# Mutating an antibody Fv against a Trp-rich protein

The target is a TIGR02450 family Trp-rich protein from Gammaproteobacteria: MRKLNPEKLYHSKWTAAVVQNKQKHFLVTRLIRDDQDNIVACEIEAVINRKSRQIDWRELCDPTCWEQGWQ

The starting Fv, numbered sequentially along each chain: VH: EVQLQESGAELVRPGTSVKMSCKAAGYTFTSSFIGWVKQRPGHGLEWIGDIDLADGDANYNEKFKGKATLTADTSSSTAYMQLSSLTSEDSALYYCARRKGLMGLYYEYWGQGTLVTVSA VL: DIVMTQSPASLSASVGETVTITCRASENIRNKVTWYQQKQGKSPQLLVYNANILYEGVPSRFSGSGSGTQFSLKINSLQPEDFGSYYCQHNYRLGLTFGTGTKLEIK

Computed backbone of the complex, before any changes:
């Protein structure tokens, strides 16, 4: 598991290790906070079609699922 | 508390179709895929496919293409599976299950199952 | 398809014993193995994902191990509630497949 600072995820670039539905490159477009201002999720957007999803930001910590940057 | 509510048992004739539902209850802040899994006595578990509740995009096990059709009603967080041209081989318990994450291909929450009995 | 070969098919053990269930993948799937428990008459429940990560709420007597093509689930000090069926699943890519299952029965 890689260590990430969730405060620095906004606009970060990611590559899916396993391509699904032609979606390989992603951009973090929003940080989602709880009532105590903790980041609990982020929105990621597939570059190819601008499809967005909310994920638990900790998913990005798994190097077998995500590579940092657009590879 | 995320819960999946499946529709009730079905007793149907060969050659007909059946449609079952899986309603995802509870708010989540992550998108979810709903997967469908077949279980026959003594045969373990078979993955049928999954569907993205956000936009209705589905992935199928090649074995079930033409047999199963997955649809979703995104406004009600409900996934549907229709089985066509039923035979005795389709008699099984069918689970819906919620995928844990976008890239994690494993199921965190499971419904109670819908029993389908195809009786000549 | 990735074939998941699970052994043994059935296993009898007493409360307090330690058992190990194995799963072999037909190709290298890194750490992408998931383990489920299914008690009789109940839905499957997630135990372990990514080979060795316990799902929240799963007792620490369960542990997963392995990488590549060989994987194991170990249950230390069996409890009465541990009897049932166990399935491995690869989560390496779409086209998910399950092992054939291991039925764990009380001796």
């Amino acid at each position: 598991m890689r260590k990430l600072n969730p405060e620095k995820l906004y606009h970060s670039k990611w590559t899916a290790a396993v391509v699904q539905n032609k979606q390989k490159h992603f951009l973090v477009t929003r940080l989602i906070r709880d009532d105590q201002d903790n980041i609990v999720a982020c929105e990621i957007e597939a570059v190819i079609n601008r499809k967005s999803r909310q994920i638990d930001w900790r998913e990005l910590c798994d190097p077998t699922c995500w590579e940092q940057g657009w590879q | 508390e995320v819960q999946l509510q499946e529709s009730g048992a079905e007793l149907v004739r060969p050659g007909t179709s059946v449609k079952m539902s899986c309603k995802a209850a509870g708010y989540t802040f992550t998108s979810s895929f709903i997967g469908w899994v077949k279980q026959r006595p003594g045969h373990g578990l078979e993955w049928i496919g999954d569907i993205d509740l956000a936009d209705g995009d589905a992935n199928y096990n090649e074995k079930f293409k033409g047999k199963a059709t997955l649809t979703a009603d995104t406004s009600s967080s409900t996934a549907y599976m229709q089985l066509s041209s039923l035979t005795s081989e389709d008699s099984a318990l069918y689970y819906c299950a919620r995928r844990k994450g976008l890239m994690g291909l494993y199921y965190e929450y499971w419904g109670q199952g819908t029993l389908v009995t195809v009786s000549a | 398809d990735i074939v998941m070969t699970q052994s043994p098919a059935s296993l009898s053990a007493s409360v307090g014993e330690t058992v190990t269930i194995t799963c072999r993948a037909s190709e290298n799937i890194r750490n992408k193995v998931t383990w489920y428990q299914q008690k009789q008459g109940k839905s499957p429940q997630l135990l372990v994902y990514n080979a060795n990560i316990l799902y929240e709420g799963v007792p620490s007597r369960f542990s997963g191990s392995g990488s590549g093509t060989q994987f194991s689930l170990k249950i230390n000090s069996l409890q009465p509630e541990d009897f049932g069926s166990y399935y491995c699943q690869h989560n390496y890519r779409l086209g998910l497949t399950f092992g054939t299952g291991t039925k764990l029965e009380i001796k």

Every structure and effect on binding here is computed, reflecting a prediction model's judgment of the interface rather than a measurement.

## Light Asn31Leu and Tyr92Thr

What happens when we pair light Asn31Leu in CDR-L1 with light Tyr92Thr in CDR-L3? The design ranks lower, so the start remains the parent sequence. Light Asn31 only grazes target Thr64, and light Tyr92 target Val18, yet the variant cannot be placed reliably. Such faint contacts do not explain the result.

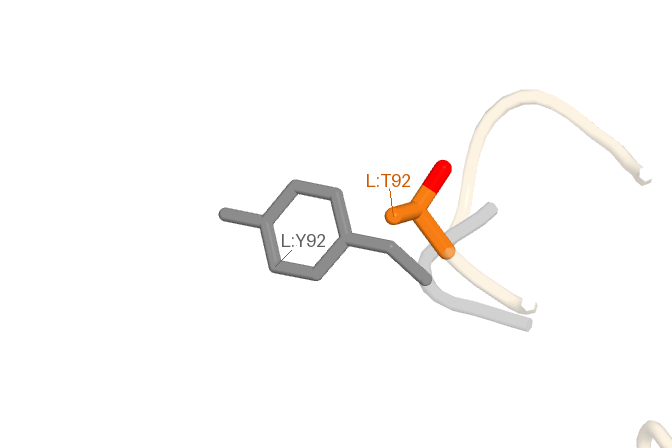
Light Tyr92Thr on the earlier pose, with the old side chain gray, the new orange, and no target residue (blue elsewhere) near enough to draw. Only one of the repeated predictions is pictured each time, with dashes for its possible hydrogen bonds; only those that persist from model to model count as bonds in the text.

## Heavy Thr30Lys and Met103Thr

How do heavy Thr30Lys in CDR-H1 and Met103Thr in CDR-H3 fare? They bring a predicted loss and are dropped. Heavy Thr30 lies against target Gln54, Ile55 and Asp56, and heavy Met103 against target Ala16, Cys65 and Trp66. The variant's position is uncertain; threonine may replace methionine's long nonpolar chain poorly, but either mutation could be responsible.

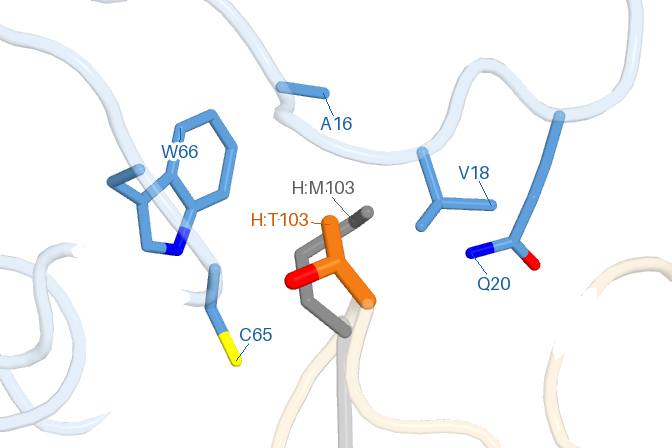
Heavy Met103Thr beside target Ala16, Cys65 and Trp66.

## Heavy Ser31Trp and Gly104Arg

What does adding bulk through heavy Ser31Trp and Gly104Arg do? It gives a predicted gain, and both enter the parent sequence. Heavy position 31 trades a backbone hydrogen bond with target Gln54 for packing against it. Heavy Arg104 reaches target Glu59, where glycine had no lasting contact, and heavy Met103 gains a backbone hydrogen bond to that glutamate. A positive charge plausibly suits this acidic spot, though neither mutation is tested alone.

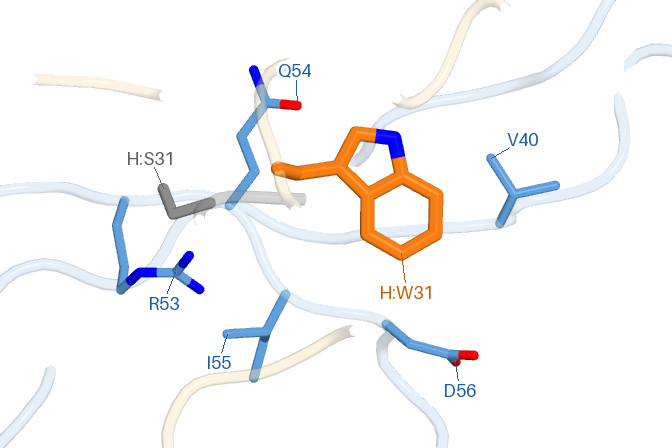
Heavy Ser31Trp beside target Arg53, Gln54 and Ile55.

## Heavy Leu102Ala and Met103Ile

Suppose CDR-H3 takes other nonpolar shapes, with heavy Leu102Ala and Met103Ile? The predicted loss is large, and neither is kept. In the parent sequence, heavy Leu102 nestles against target Phe26, Arg53 and Trp66, and heavy Met103 against target Val18, Cys65 and Trp66. Shortening one and branching the other probably spoils this fit, and no dependable arrangement emerges.

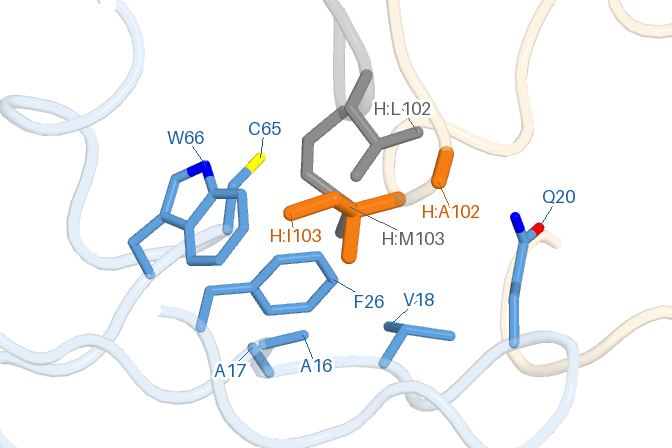
Heavy Leu102Ala and Met103Ile beside target Val18, Phe26 and Trp66.

## Heavy Ser32Pro and light Leu94Arg

Where do heavy Ser32Pro and light Leu94Arg leave us? The ranking is about level, so the parent sequence stands. Heavy Pro32 brushes target Arg53, and light position 94 swaps packing on target Gln20 for a backbone hydrogen bond. Heavy Phe29 gains contacts while heavy Leu102 and Met103 shed some, perhaps cancelling out.

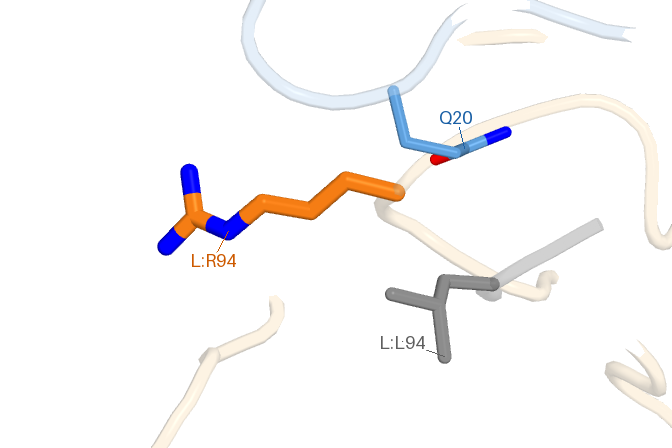
Light Leu94Arg beside target Gln20.

## Heavy Asp55Ser and Leu102Asn

What about two neutral polar replacements, heavy Asp55Ser in CDR-H2 and heavy Leu102Asn? This pair ranks lower and is discarded. Serine cannot keep heavy Asp55's salt bridge to target Lys51, and asparagine likely suits target Phe26 and Trp66 less than leucine does. With no trustworthy structure, both remain suspects.

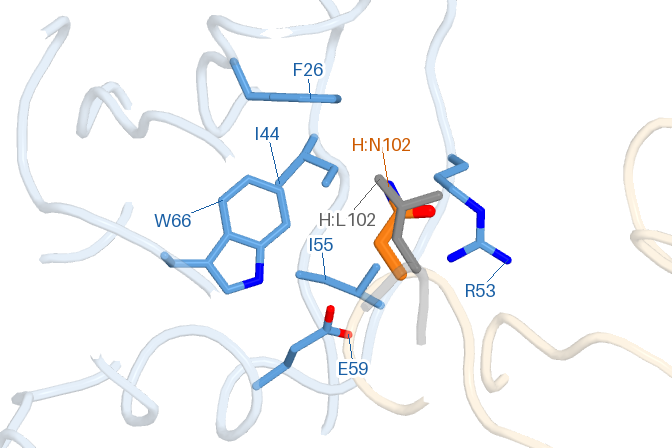
Heavy Leu102Asn on the earlier pose, beside target Phe26, Arg53 and Trp66.

## Light Arg30Lys and Leu94Phe

How does the design respond to light Arg30Lys and Leu94Phe? Its rank hardly moves, and neither is adopted. Light Lys30 gives up arginine's glancing contacts with target Ala17 and Thr64, while light Phe94 rests on target Gln20 as leucine does. Little seems to depend on these differences.

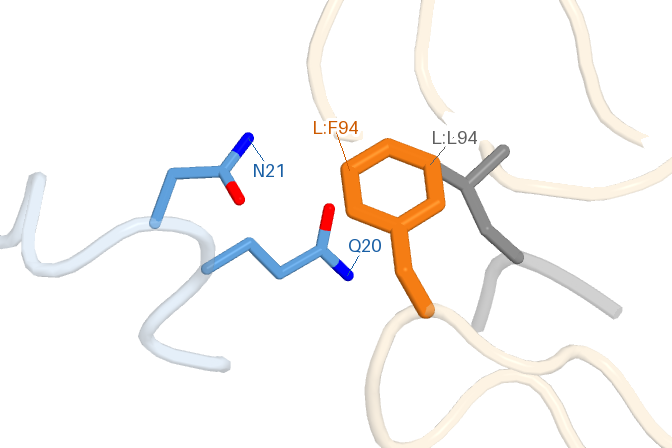
Light Leu94Phe beside target Gln20 and Asn21.

## Light Lys32Arg and Tyr92Arg

What comes of two arginines, light Lys32Arg and Tyr92Arg? This round is a predicted draw, leaving the parent sequence unchanged. Light Arg32 lacks lysine's salt bridge to target Asp62 but still touches target Thr64, hydrogen bonding to its backbone. Light Arg92 only skims target Ala17 and Val18. The salt bridge appears dispensable here.

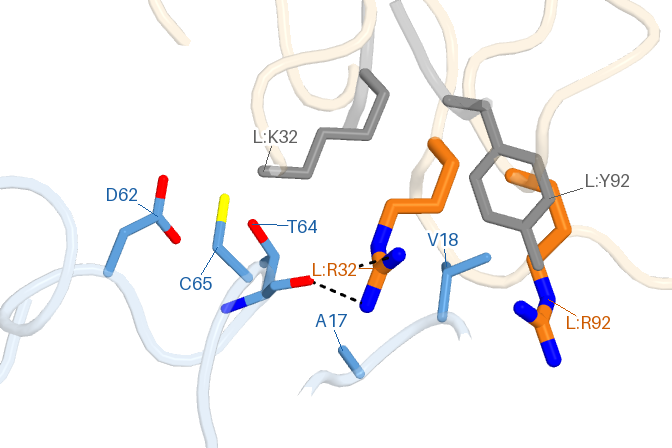
Light Lys32Arg and Tyr92Arg beside target Val18, Asp62 and Thr64.

## Heavy Leu102Val and light Leu94Arg

Which way does heavy Leu102Val with light Leu94Arg go? It ranks lower and is set aside. Heavy Val102 still meets target Arg53 and Glu59 but no longer reaches target Phe26 or Trp66. Light Arg94 hydrogen bonds to target Asn21, and light Lys32 leaves target Thr64. Since light Leu94Arg is tolerated in an earlier pairing, the shorter valine is the likelier cause.

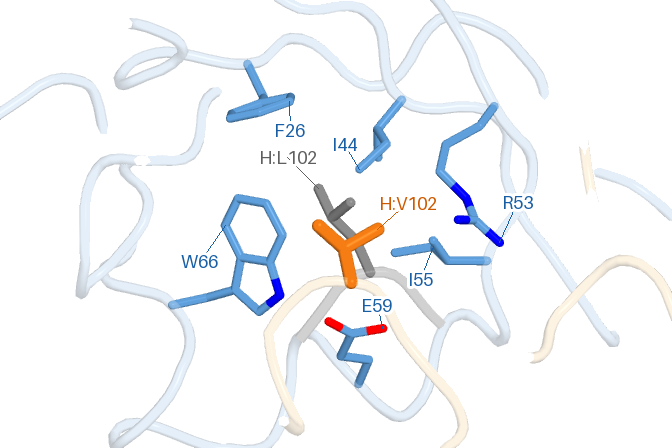
Heavy Leu102Val beside target Phe26, Arg53 and Trp66.

## Heavy Trp31Ser and Met103Val

What if we combine heavy Trp31Ser and Met103Val? A predicted loss follows, and the parent sequence holds. Heavy Ser31 replaces packing on target Gln54 with a hydrogen bond to its backbone. Heavy Val103 retains target Glu59, Cys65 and Trp66 but misses target Val18, suggesting that methionine's reach matters.

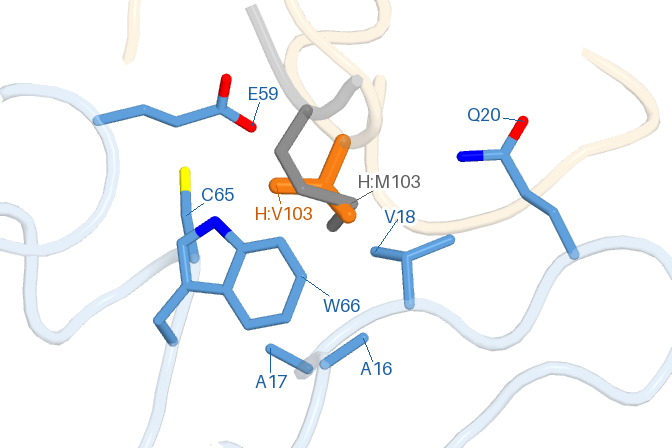
Heavy Met103Val beside target Val18, Cys65 and Trp66.

## Heavy Ser32Tyr and Met103Lys

How would you rank heavy Ser32Tyr with Met103Lys? It comes out far lower and goes no further. No convincing complex is modelled. Lysine has methionine's length but would bring a charge against target Val18, Cys65 and Trp66. Heavy Ser32 has no stable target contact, though a tyrosine there might crowd the loop.

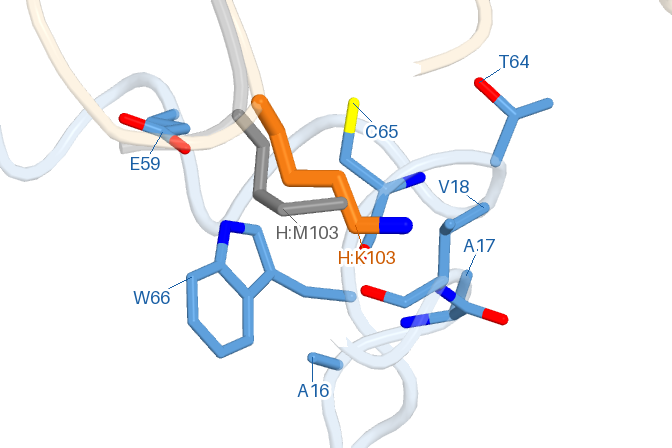
Heavy Met103Lys on the earlier pose, beside target Val18, Cys65 and Trp66.

## Heavy Asp52Glu and Leu102Tyr

What follows from two longer side chains, heavy Asp52Glu and Leu102Tyr? A large predicted gain makes this the parent sequence. Heavy Glu52 preserves the salt bridge to target Arg53. Heavy Tyr102 keeps all of leucine's partners and adds packing and a backbone hydrogen bond to target Gln20.

Heavy Asn59 and Arg99 also gain hydrogen bonds to that glutamine, while target Arg53 gains a salt bridge with heavy Asp55 and loses heavy Phe33's packing. A broad ring plausibly suits the target's aromatic residues and flat arginine group, but the credit belongs to the pair.

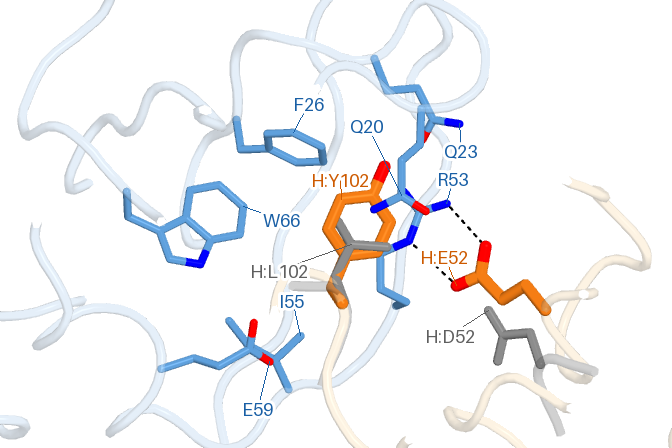
Heavy Leu102Tyr and Asp52Glu beside target Gln20, Phe26, Arg53 and Trp66.

## Heavy Tyr102Thr and light Leu94Pro

Where does heavy Tyr102Thr with light Leu94Pro land? It ranks far lower, so both are dropped. Threonine is probably too small to span target Gln20, Phe26, Arg53 and Trp66. Proline may also reshape the loop where light Leu94 now meets target Val18, but the modelled placement is too doubtful to tell.

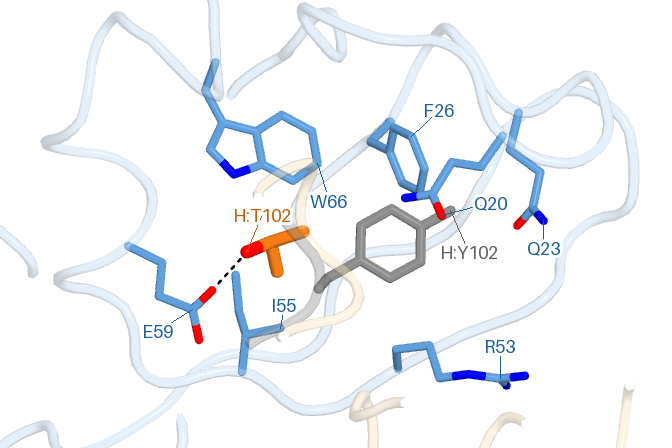
Heavy Tyr102Thr beside target Gln20, Phe26 and Trp66.

## Heavy Arg99Thr and Tyr102Lys

What if heavy Arg99Thr and Tyr102Lys move a positive charge along CDR-H3? The result is a large predicted loss, and we keep the parent sequence. The variant finds no clear orientation. It lacks the arginine that hydrogen bonds to target Gln20, and lysine would replace a ring with a charge that target Arg53 may repel.

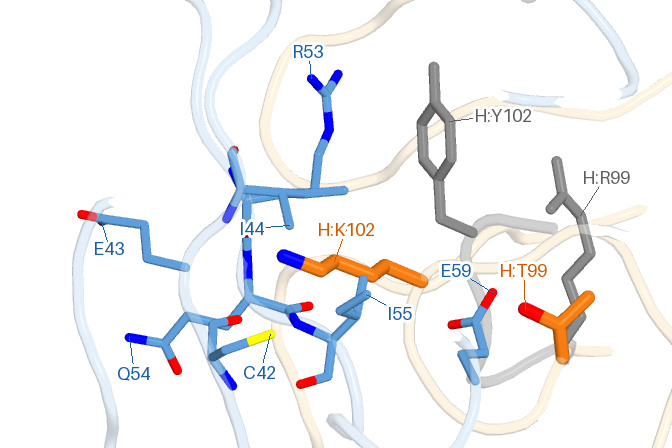
Heavy Tyr102Lys and Arg99Thr on the earlier pose, beside target Ile44, Arg53 and Glu59.

## Heavy Met103Lys and light Lys32Val

What do you expect from heavy Met103Lys with light Lys32Val? The pair ranks far lower and is rejected. Heavy Met103 sits among target Ala17, Val18, Cys65 and Trp66, while light Lys32 touches and hydrogen bonds to target Thr64. Again a design with heavy Lys103 cannot be positioned reliably, consistent with a nonpolar patch that resists charge.

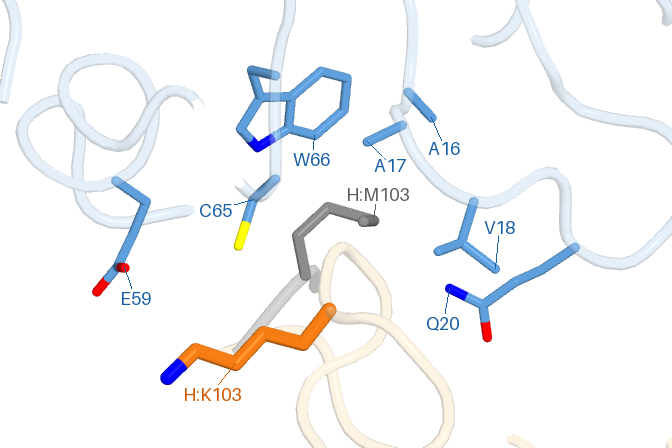
Heavy Met103Lys beside target Ala17, Val18, Cys65 and Trp66.

## Heavy Trp31Ser and light Lys32Val

How do heavy Trp31Ser and light Lys32Val do together? They rank higher, and both are carried forward. Heavy Ser31 lies against target Arg53 and hydrogen bonds to target Gln54's backbone through both its own backbone and its side chain. Heavy Phe29 and Thr30 gain packing, perhaps because serine lets the loop settle closer, although heavy Arg104 loses a salt bridge to target Asp56. Light Val32 still touches target Thr64, without a hydrogen bond.

Each mutation appears earlier in a lower-ranking pair that also replaces heavy Met103, which points to losing methionine as the trouble in those rounds.

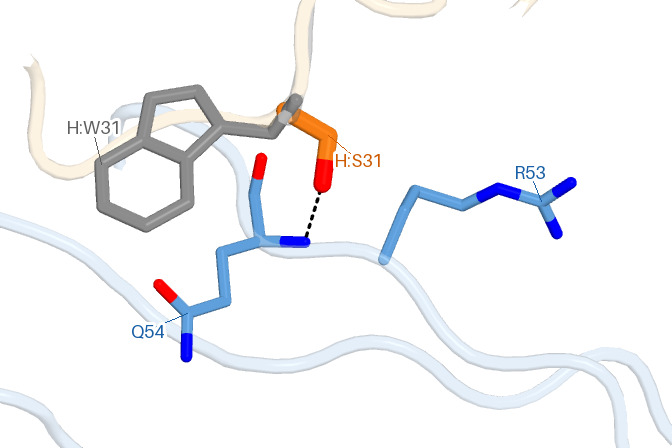
Heavy Trp31Ser beside target Arg53 and Gln54.

## What this target wants

The best design ranks far higher than the start, has a confidently predicted interface, and carries heavy Asp52Glu, Leu102Tyr and Gly104Arg with light Lys32Val: VH: EVQLQESGAELVRPGTSVKMSCKAAGYTFTSSFIGWVKQRPGHGLEWIGDIELADGDANYNEKFKGKATLTADTSSSTAYMQLSSLTSEDSALYYCARRKGYMRLYYEYWGQGTLVTVSA VL: DIVMTQSPASLSASVGETVTITCRASENIRNVVTWYQQKQGKSPQLLVYNANILYEGVPSRFSGSGSGTQFSLKINSLQPEDFGSYYCQHNYRLGLTFGTGTKLEIK

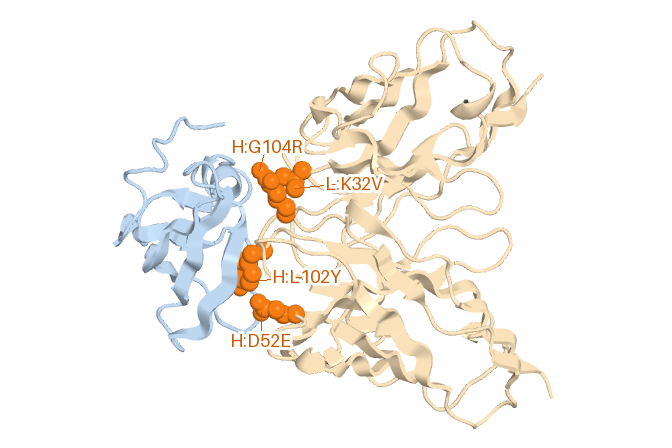
The final complex, target pale blue and binder pale orange, with side chains that differ from the start as orange spheres.

The predictions favor an interface built around CDR-H3. They prefer a large aromatic side chain, tyrosine, at heavy 102 against target Gln20, Phe26, Arg53 and Trp66. At heavy 103 they prefer long, flexible, uncharged methionine against target Ala16 to Val18, Cys65 and Trp66. Both backbones hydrogen bond to target Glu59, with heavy Arg104 alongside.

Around this core, the favored design sets acidic heavy Glu52, Asp55 and Asp57 opposite target Arg53 and Lys51, polar heavy Asn59 and Arg99 at target Gln20, and small heavy Ser31 along the target's Gln54 strand. Light positions 30, 32 and 94 appear more forgiving.

The predictions argue against small or positively charged residues at heavy 102, and against beta-branched residues or lysine at heavy 103. Because every round changes two positions, these preferences are inferences from recurring patterns.